# Tuning a nanobody against a Flexivirga oxidase-family protein

The target is a pyridoxamine 5'-phosphate oxidase family protein from Flexivirga.

Target sequence: MSDLSEATAKALAKSKVAWLVLPDEQTVPVWYAAATDAALIVGGPGEQSVPELPPAIRVILRDKDTRAAVGPVDAWPVRLQPGTEPWEDAATALLAARQNNPPGGLREHWAAECTLWSIDLTGPHETDDEAQTVSS

Starting nanobody: QVQLVESGGGLVQAGGSLRLSCAASGSIFGLDLVGWYRQAPGKQRELVAAIISPGMTRYADSVKGRFTLSRDNAKNTVYLQMNSLKPEDTAVYYCNVDFRPEYWGQGTQVTVSS

A model of the two together, with the target as the first chain:
């Protein structure tokens, strides 16, 4: 179930491209694999150039039908750890989104040399954990 | 199936100009998703200029004011006009649609001599 506006959810699901807008106004174009309320990306050698992402950014999506920009909307990047279920699920989605049968060994290359990010478009639930920690 | 061909590179003296072309063949969905990137030896590919959406064009700070994107929809071609070239602009220049790795071409070499 998505808490995103209808326009944002449609753009996320359909477009496969986005712009990451960093706090210093640097804009980074990415292709992504869509997930529920998130864009999954891979960056690093042999892949797209993605700088270290701060905890909060904005994202500009594109409506595939009208070509209009959708956003900027707030987003929260999460660095995924190789060997965890979220990383493996993202890698599977990213491999499925590659066109032209990807070469063997790409998942291993991503684990060793690249970074996978989940660019979450709904609010961070980690804020509740931080509040609990502070109150102890 | 989209194929992109970059052209227009070459050797030029500092202060000179070049115009790069990115011609698309096959089916391409909107030239308003075209970006120009460059990669110098030993460095990662970096964004130089891109169209984000109709009316939204972004330039890297290092090229702002010197480089200009334009397009010719009738020829299915995007251009990067590069003026006031500096040795630091030396790189292989690539165009890309949808920012996907399967659409990178071979690039065009730009070399700016001091």
């Amino acid at each position: 179930m998505s808490d995103l506006s209808e326009a944002t959810a449609k753009a996320l699901a359909k477009s496969k491209v986005a712009w990451l807008v960093l706090p210093d106004e640097q804009t980074v174009p990415v292709w992504y694999a869509a997930a529920t309320d998130a864009a999954l990306i891979v960056g690093g050698p042999g892949e797209q150039s993605v700088p270290e992402l701060p905890p909060a950014i904005r994202v500009i999506l594109r409506d595939k039908d009208t070509r209009a920009a959708v956003g900027p909307v707030d987003a929260w990047p999460v660095r995924l750890q190789p060997g965890t279920e979220p990383w493996e699920d993202a890698a599977t989605a990213l491999l499925a989104a590659r066109q032209n049968n990807p070469p063997g060994g790409l998942r291993e290359h991503w684990a060793a040399e690249c970074t996978l990010w989940s660019i979450d478009l709904t609010g961070p639930h980690e804020t509740d954990d931080e509040a609990q920690t502070v109150s102890s | 199936q989209v194929q992109l061909v970059e052209s227009g590179g070459g050797l030029v003296q500092a202060g000179g100009s070049l115009r790069l072309s990115c011609a698309a063949s096959g089916s391409i969905f909107g030239l308003d998703l075209v970006g120009w990137y460059r990669q110098a030896p030993g460095k990662q590919r970096e964004l130089v200029a891109a169209i984000i959406s109709p009316g939204m064009t972004r330039y890297a700070d290092s090229v702002k004011g010197r480089f200009t994107l334009s397009r010719d929809n009738a020829k299915n071609t995007v251009y990067l006009q590069m003026n006031s070239l500096k040795p630091e602009d030396t790189a292989v220049y690539y165009c890309n649609v949808d920012f996907r790795p399967e659409y990178w071409g071979q690039g065009t070499q730009v070399t700016v001599s001091s």

The target's site has a hydrophobic patch on strands (Val17, Trp19, Pro29, Trp31), several basic residues (Lys16, Arg62, Lys64, Arg67) and a polar loop (Arg98 to Asn100). Numbering runs sequentially along each chain, and swaps are always in the binder. All structures and binding outcomes here are computed, not measured.

## 1. Gly30 to Asp, Glu102 to Asp

In the variant with Gly30 to Asp and Glu102 to Asp, predicted recognition of the target is better. In CDR1, Gly30 only grazes target Arg67, whereas Asp30 forms salt bridges with Arg62 and Arg67. In CDR3, the shorter Asp102 trades a hydrogen bond to the target's Gln99 backbone for one to Asn100. Either swap could be responsible, and both enter the running best.

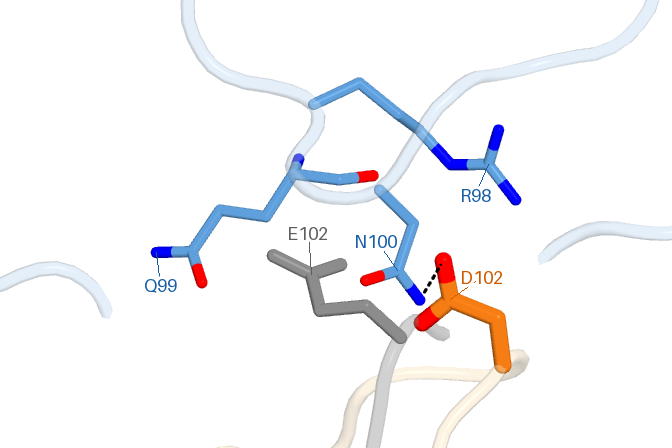
Glu102 to Asp, with the old side chain gray, the new one orange, and target Arg98, Gln99 and Asn100 blue. Each close-up shows one of several predicted models, with close polar atoms joined by dashes; only those that persist from model to model count as bonds in the text.

## 2. Ile52 to Arg, Pro54 to Tyr

Should Ile52 become Arg and Pro54 become Tyr, recognition is expected to deteriorate sharply. In CDR2, Ile52 lies against target Val17, Ala18 and Trp19, and Pro54 against Arg67. The variant cannot be placed reliably, so repulsion between the new arginine and target Arg62 is only a guess. Neither swap stays.

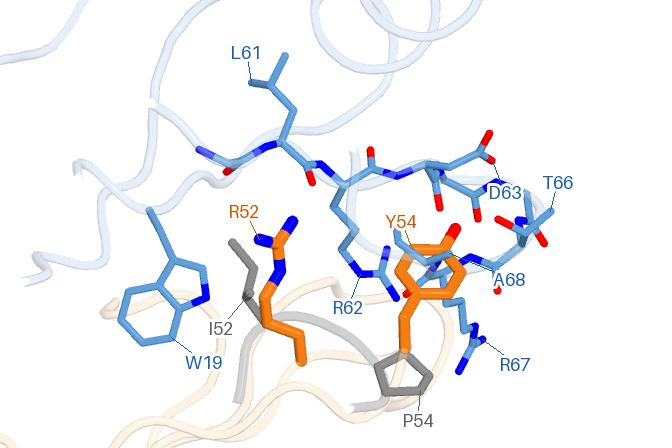
Ile52 to Arg and Pro54 to Tyr, laid onto the earlier pose near target Trp19, Arg62 and Arg67.

## 3. Phe99 to Leu

The likely effect of Phe99 to Leu is much weaker predicted binding. The CDR3 ring rests on target Val17 and Pro29. Leucine may fill that space less well in this design, but there is no dependable pose to confirm it. Phe99 stays.

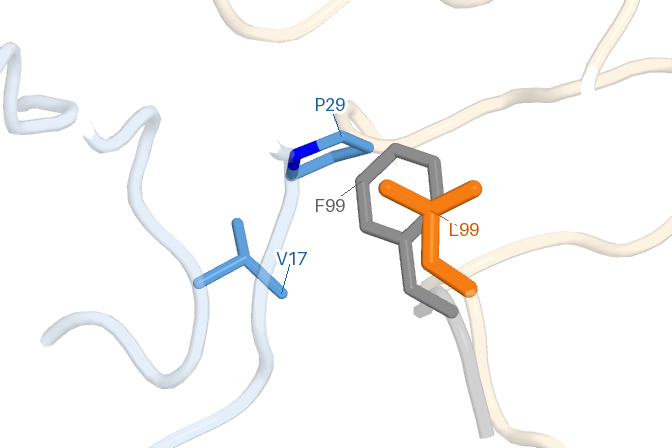
Phe99 to Leu, laid onto the earlier pose beside target Val17 and Pro29.

## 4. Ile52 to Glu, Arg58 to Phe

With Ile52 to Glu and Arg58 to Phe, modelled recognition is better. Glu52 gives up target Val17 and Ala18 but hydrogen-bonds to Trp19 and pairs with Arg62. Phe58, also in CDR2, loses arginine's hydrogen bond to target Thr27, keeps Trp19 and adds Val28 and Pro29.

The pose shifts, breaking the bridge from binder Asp30 to target Arg62. An acid beside a base and a ring on a nonpolar surface both plausibly help, and the swaps go forward together.

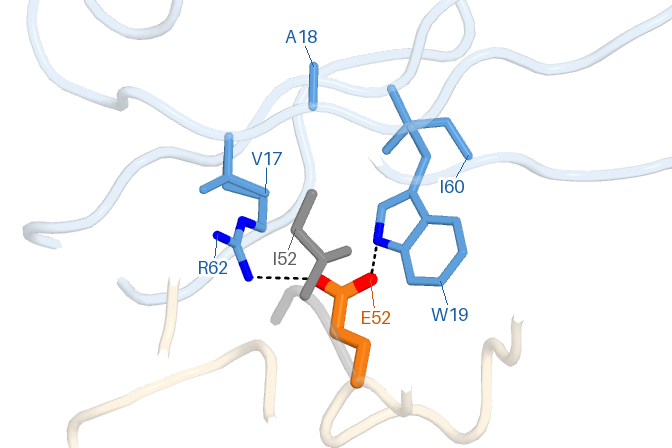
Ile52 to Glu among target Val17, Trp19 and Arg62.

## 5. Leu33 to Ala

Should Leu33 become Ala, predicted recognition improves. This CDR1 position leaves target Trp19 and Pro29 for Val17, and the binder shifts again. Its Pro101 now meets target Trp31, and its Asp102 bridges to target Arg98. The smaller side chain may let CDR3 settle more favorably. Ala33 is kept.

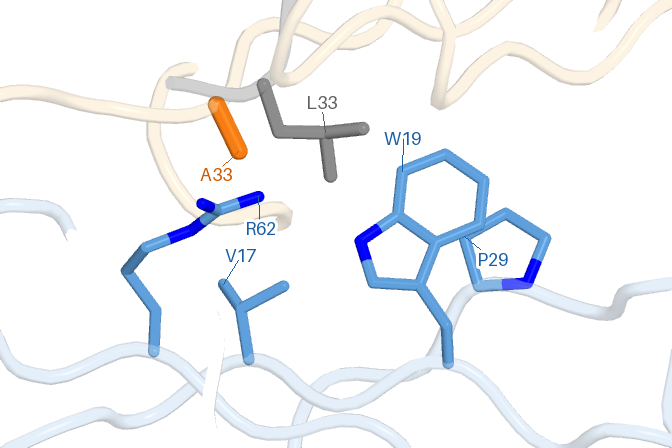
Leu33 to Ala near target Val17, Trp19 and Pro29.

## 6. Asp30 to Ile, Asp102 to Asn

The expected effect of Asp30 to Ile with Asp102 to Asn is weaker binding. Asp30 skims target Lys64 and Arg67, while Ile30 finds no lasting partner. Neutral Asn102 touches target Asn100 but loses the Arg98 salt bridge and Gln99 backbone bond. Removing acids near basic residues probably explains the drop, and both swaps are discarded.

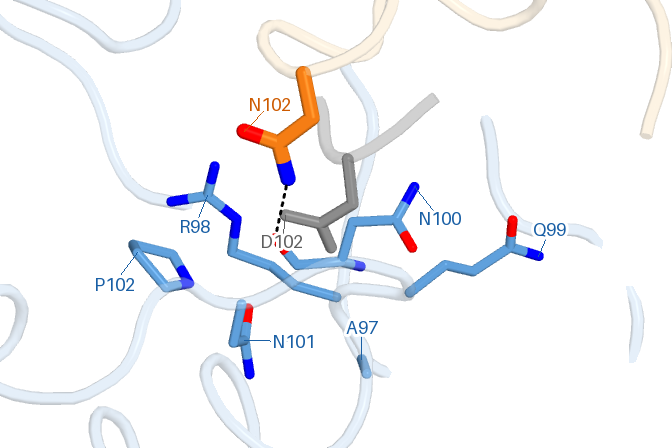
Asp102 to Asn beside target Arg98, Gln99 and Asn100.

## 7. Phe99 to Pro

In the Phe99 to Pro variant, computed recognition is poorer. Proline reaches target Trp31 but abandons Val17, Pro29 and Val30. New contacts elsewhere apparently fail to replace that hydrophobic coverage, so the running best stands.

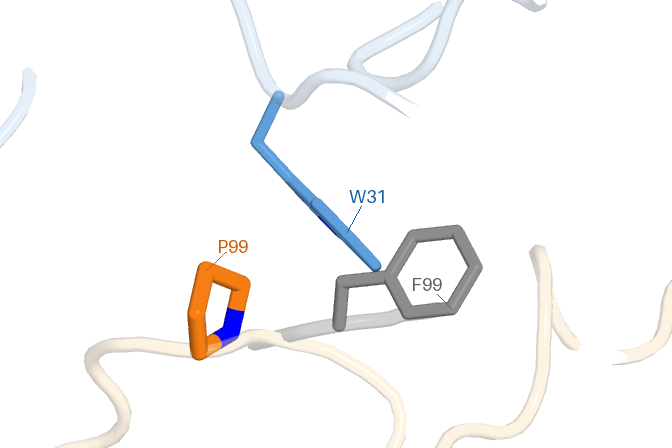
Phe99 to Pro by target Trp31, with the old binder laid onto the new pose.

## 8. Ile51 to Leu

If Ile51 becomes Leu, recognition is predicted to improve. Ile51 in CDR2 has no consistent contact, and leucine only brushes target Trp19, so the contacts do not explain the gain. Leu51 joins the running best.

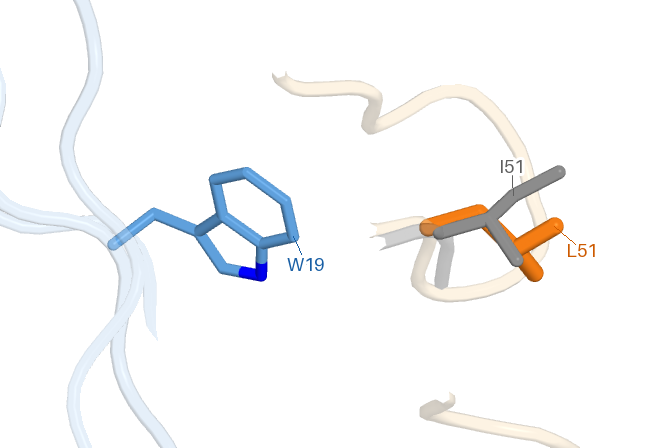
Ile51 to Leu near target Trp19.

## 9. Leu51 to Phe, Ser53 to Pro

The modelled effect of Leu51 to Phe with Ser53 to Pro is far weaker binding. The original residues make only glancing contact, Leu51 with target Trp19 and Ser53 with target Arg62 and Arg67. Bulk or backbone rigidity might distort CDR2, but the variant's placement is too uncertain to tell. Both are dropped.

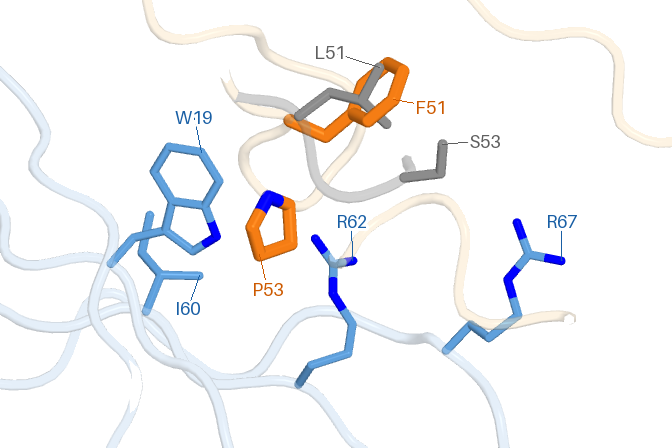
Leu51 to Phe and Ser53 to Pro, laid onto the earlier pose near target Trp19, Arg62 and Arg67.

## 10. Ser53 to Arg, Phe99 to Leu

With Ser53 to Arg and Phe99 to Leu, predicted recognition is about the same. Arg53 presses against target Arg67, adding contact but bringing like charges together. Leu99 holds target Val17 and Pro29 while losing Trp19. Binder Asp32 switches from target Arg67 to the backbone of Lys16 and Val17. Gains and losses may cancel, and neither swap is retained.

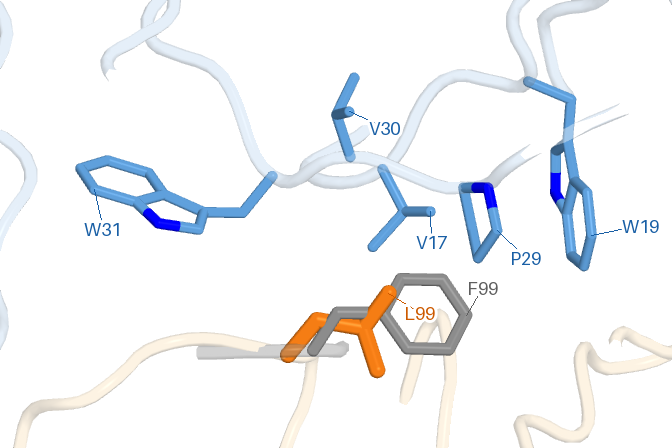
Phe99 to Leu among target Val17, Trp19 and Pro29.

## 11. Ser53 to Pro, Arg100 to Gln

Should Ser53 become Pro and Arg100 become Gln, computed recognition deteriorates greatly. In CDR3, Arg100 lies on target Trp31 and hydrogen-bonds to the Ala97 backbone, while the shorter glutamine scarcely reaches either. Pro53 loses serine's faint contacts and also appears in the large drop at step 9, so either swap may be costly. Neither is kept.

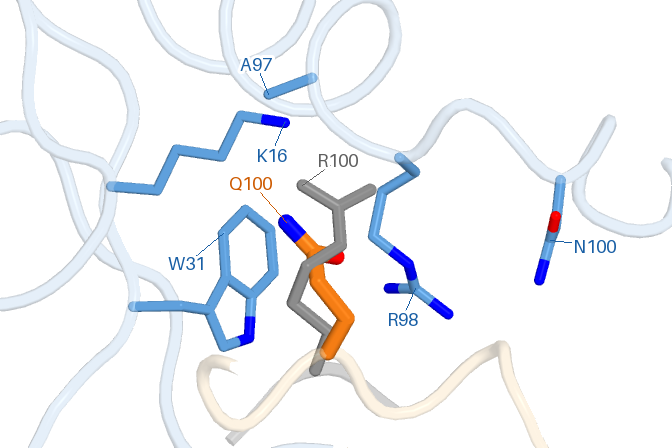
Arg100 to Gln near target Lys16, Trp31 and Ala97.

## 12. Asp32 to Tyr, Leu51 to Lys

The predicted effect of Asp32 to Tyr with Leu51 to Lys is much weaker binding. In CDR1, Tyr32 meets target Arg62, Lys64 and the Asp63 backbone but forfeits the Arg67 salt bridge. Lys51 has no stable contact, and binder Asp102 loses its bridge to target Arg98. A more positive binder may suit this basic site poorly. The running best is unchanged.

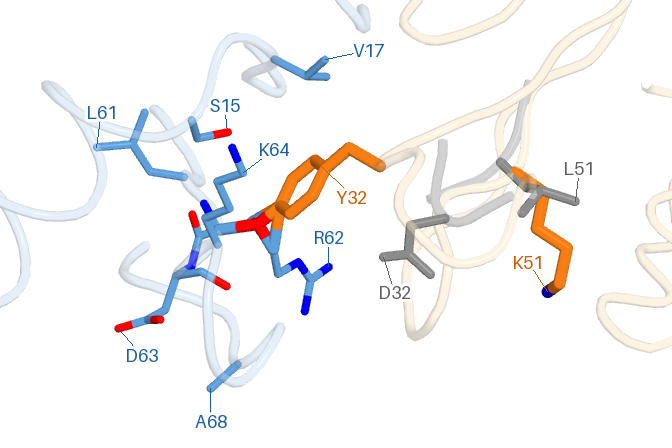
Asp32 to Tyr and Leu51 to Lys with target Arg62, Asp63 and Lys64.

## 13. Glu52 to Leu, Met56 to Leu

In the variant with Glu52 to Leu and Met56 to Leu, modelled recognition is far poorer. Leu52 touches target Val17 and Trp19 but cannot supply the Trp19 hydrogen bond or Arg62 salt bridge. Further along CDR2, Leu56 keeps target Ile60 and loses Trp19. These losses seem to outweigh new polar contacts elsewhere, and both swaps are set aside.

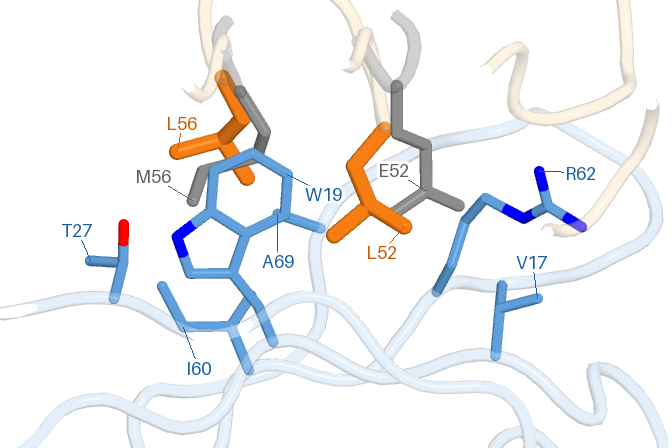
Glu52 to Leu and Met56 to Leu around target Trp19, Ile60 and Arg62.

## 14. Met56 to Ile, Tyr103 to Leu

Should Met56 become Ile and Tyr103 become Leu, recognition is expected to fall steeply. Flexible methionine spans target Trp19 and Ile60, whereas branched isoleucine reaches only Trp19. In CDR3, Leu103 loses tyrosine's packing and hydrogen bond with target Asn100. Either loss could matter, and neither swap stays.

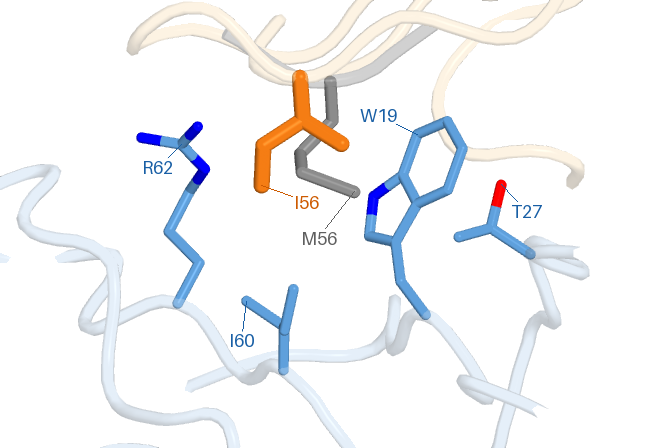
Met56 to Ile beside target Trp19 and Ile60.

## 15. Leu51 to Ile, Phe99 to Leu

The computed effect of Leu51 to Ile with Phe99 to Leu is stronger binding. Both positions let go of target Trp19, though Leu99 retains target Val17 and Pro29. As in step 10, binder Asp32 leaves target Arg67 for the Lys16 backbone, and binder Phe29 now leans on that arginine.

Both swaps are kept, undoing step 8. The contrast with step 3 suggests that the value of Leu99 depends on the surrounding residues and pose.

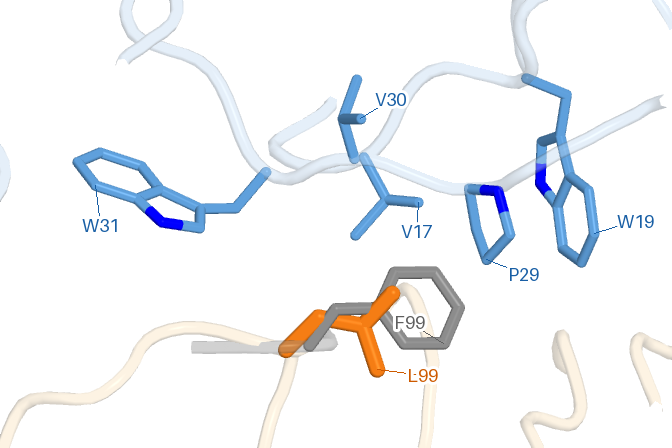
Phe99 to Leu with target Val17, Trp19, Pro29 and Trp31.

## What this target wants

The best design comes from step 15 and is predicted to bind far better than the start, with a confidently modelled interface. It differs by Asp30, Ala33, Glu52, Phe58, Leu99 and Asp102.

Final nanobody: QVQLVESGGGLVQAGGSLRLSCAASGSIFDLDAVGWYRQAPGKQRELVAAIESPGMTFYADSVKGRFTLSRDNAKNTVYLQMNSLKPEDTAVYYCNVDLRPDYWGQGTQVTVSS

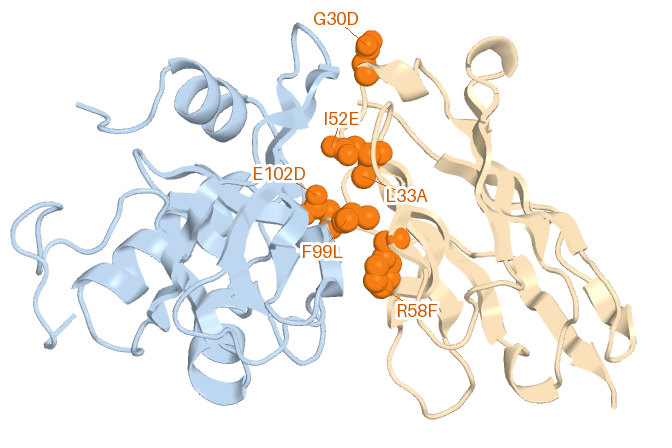
The final complex, with the target pale blue, the binder pale orange and side chains that differ from the start as orange spheres.

The predictions favor binder acids facing target bases: Asp30 with Arg67, Asp32 with Lys64, Glu52 with Arg62, Asp98 with Lys16, and Asp102 with Arg98. They also favor hydrophobic cover for the strands, with binder Met56 and Phe58 on target Trp19, a small residue at binder position 33, and Leu or Phe at 99, depending on context. Binder Arg100 supplies the reach to target Trp31 and Ala97, while binder Tyr103 rests on target Asn100.

The predictions disfavor proline at binder position 99. On the less direct evidence of paired swaps, they also argue against proline at 53, removing the interface acids, adding bases at 51 or 52, and replacing Met56, Arg100 or Tyr103 with shorter side chains.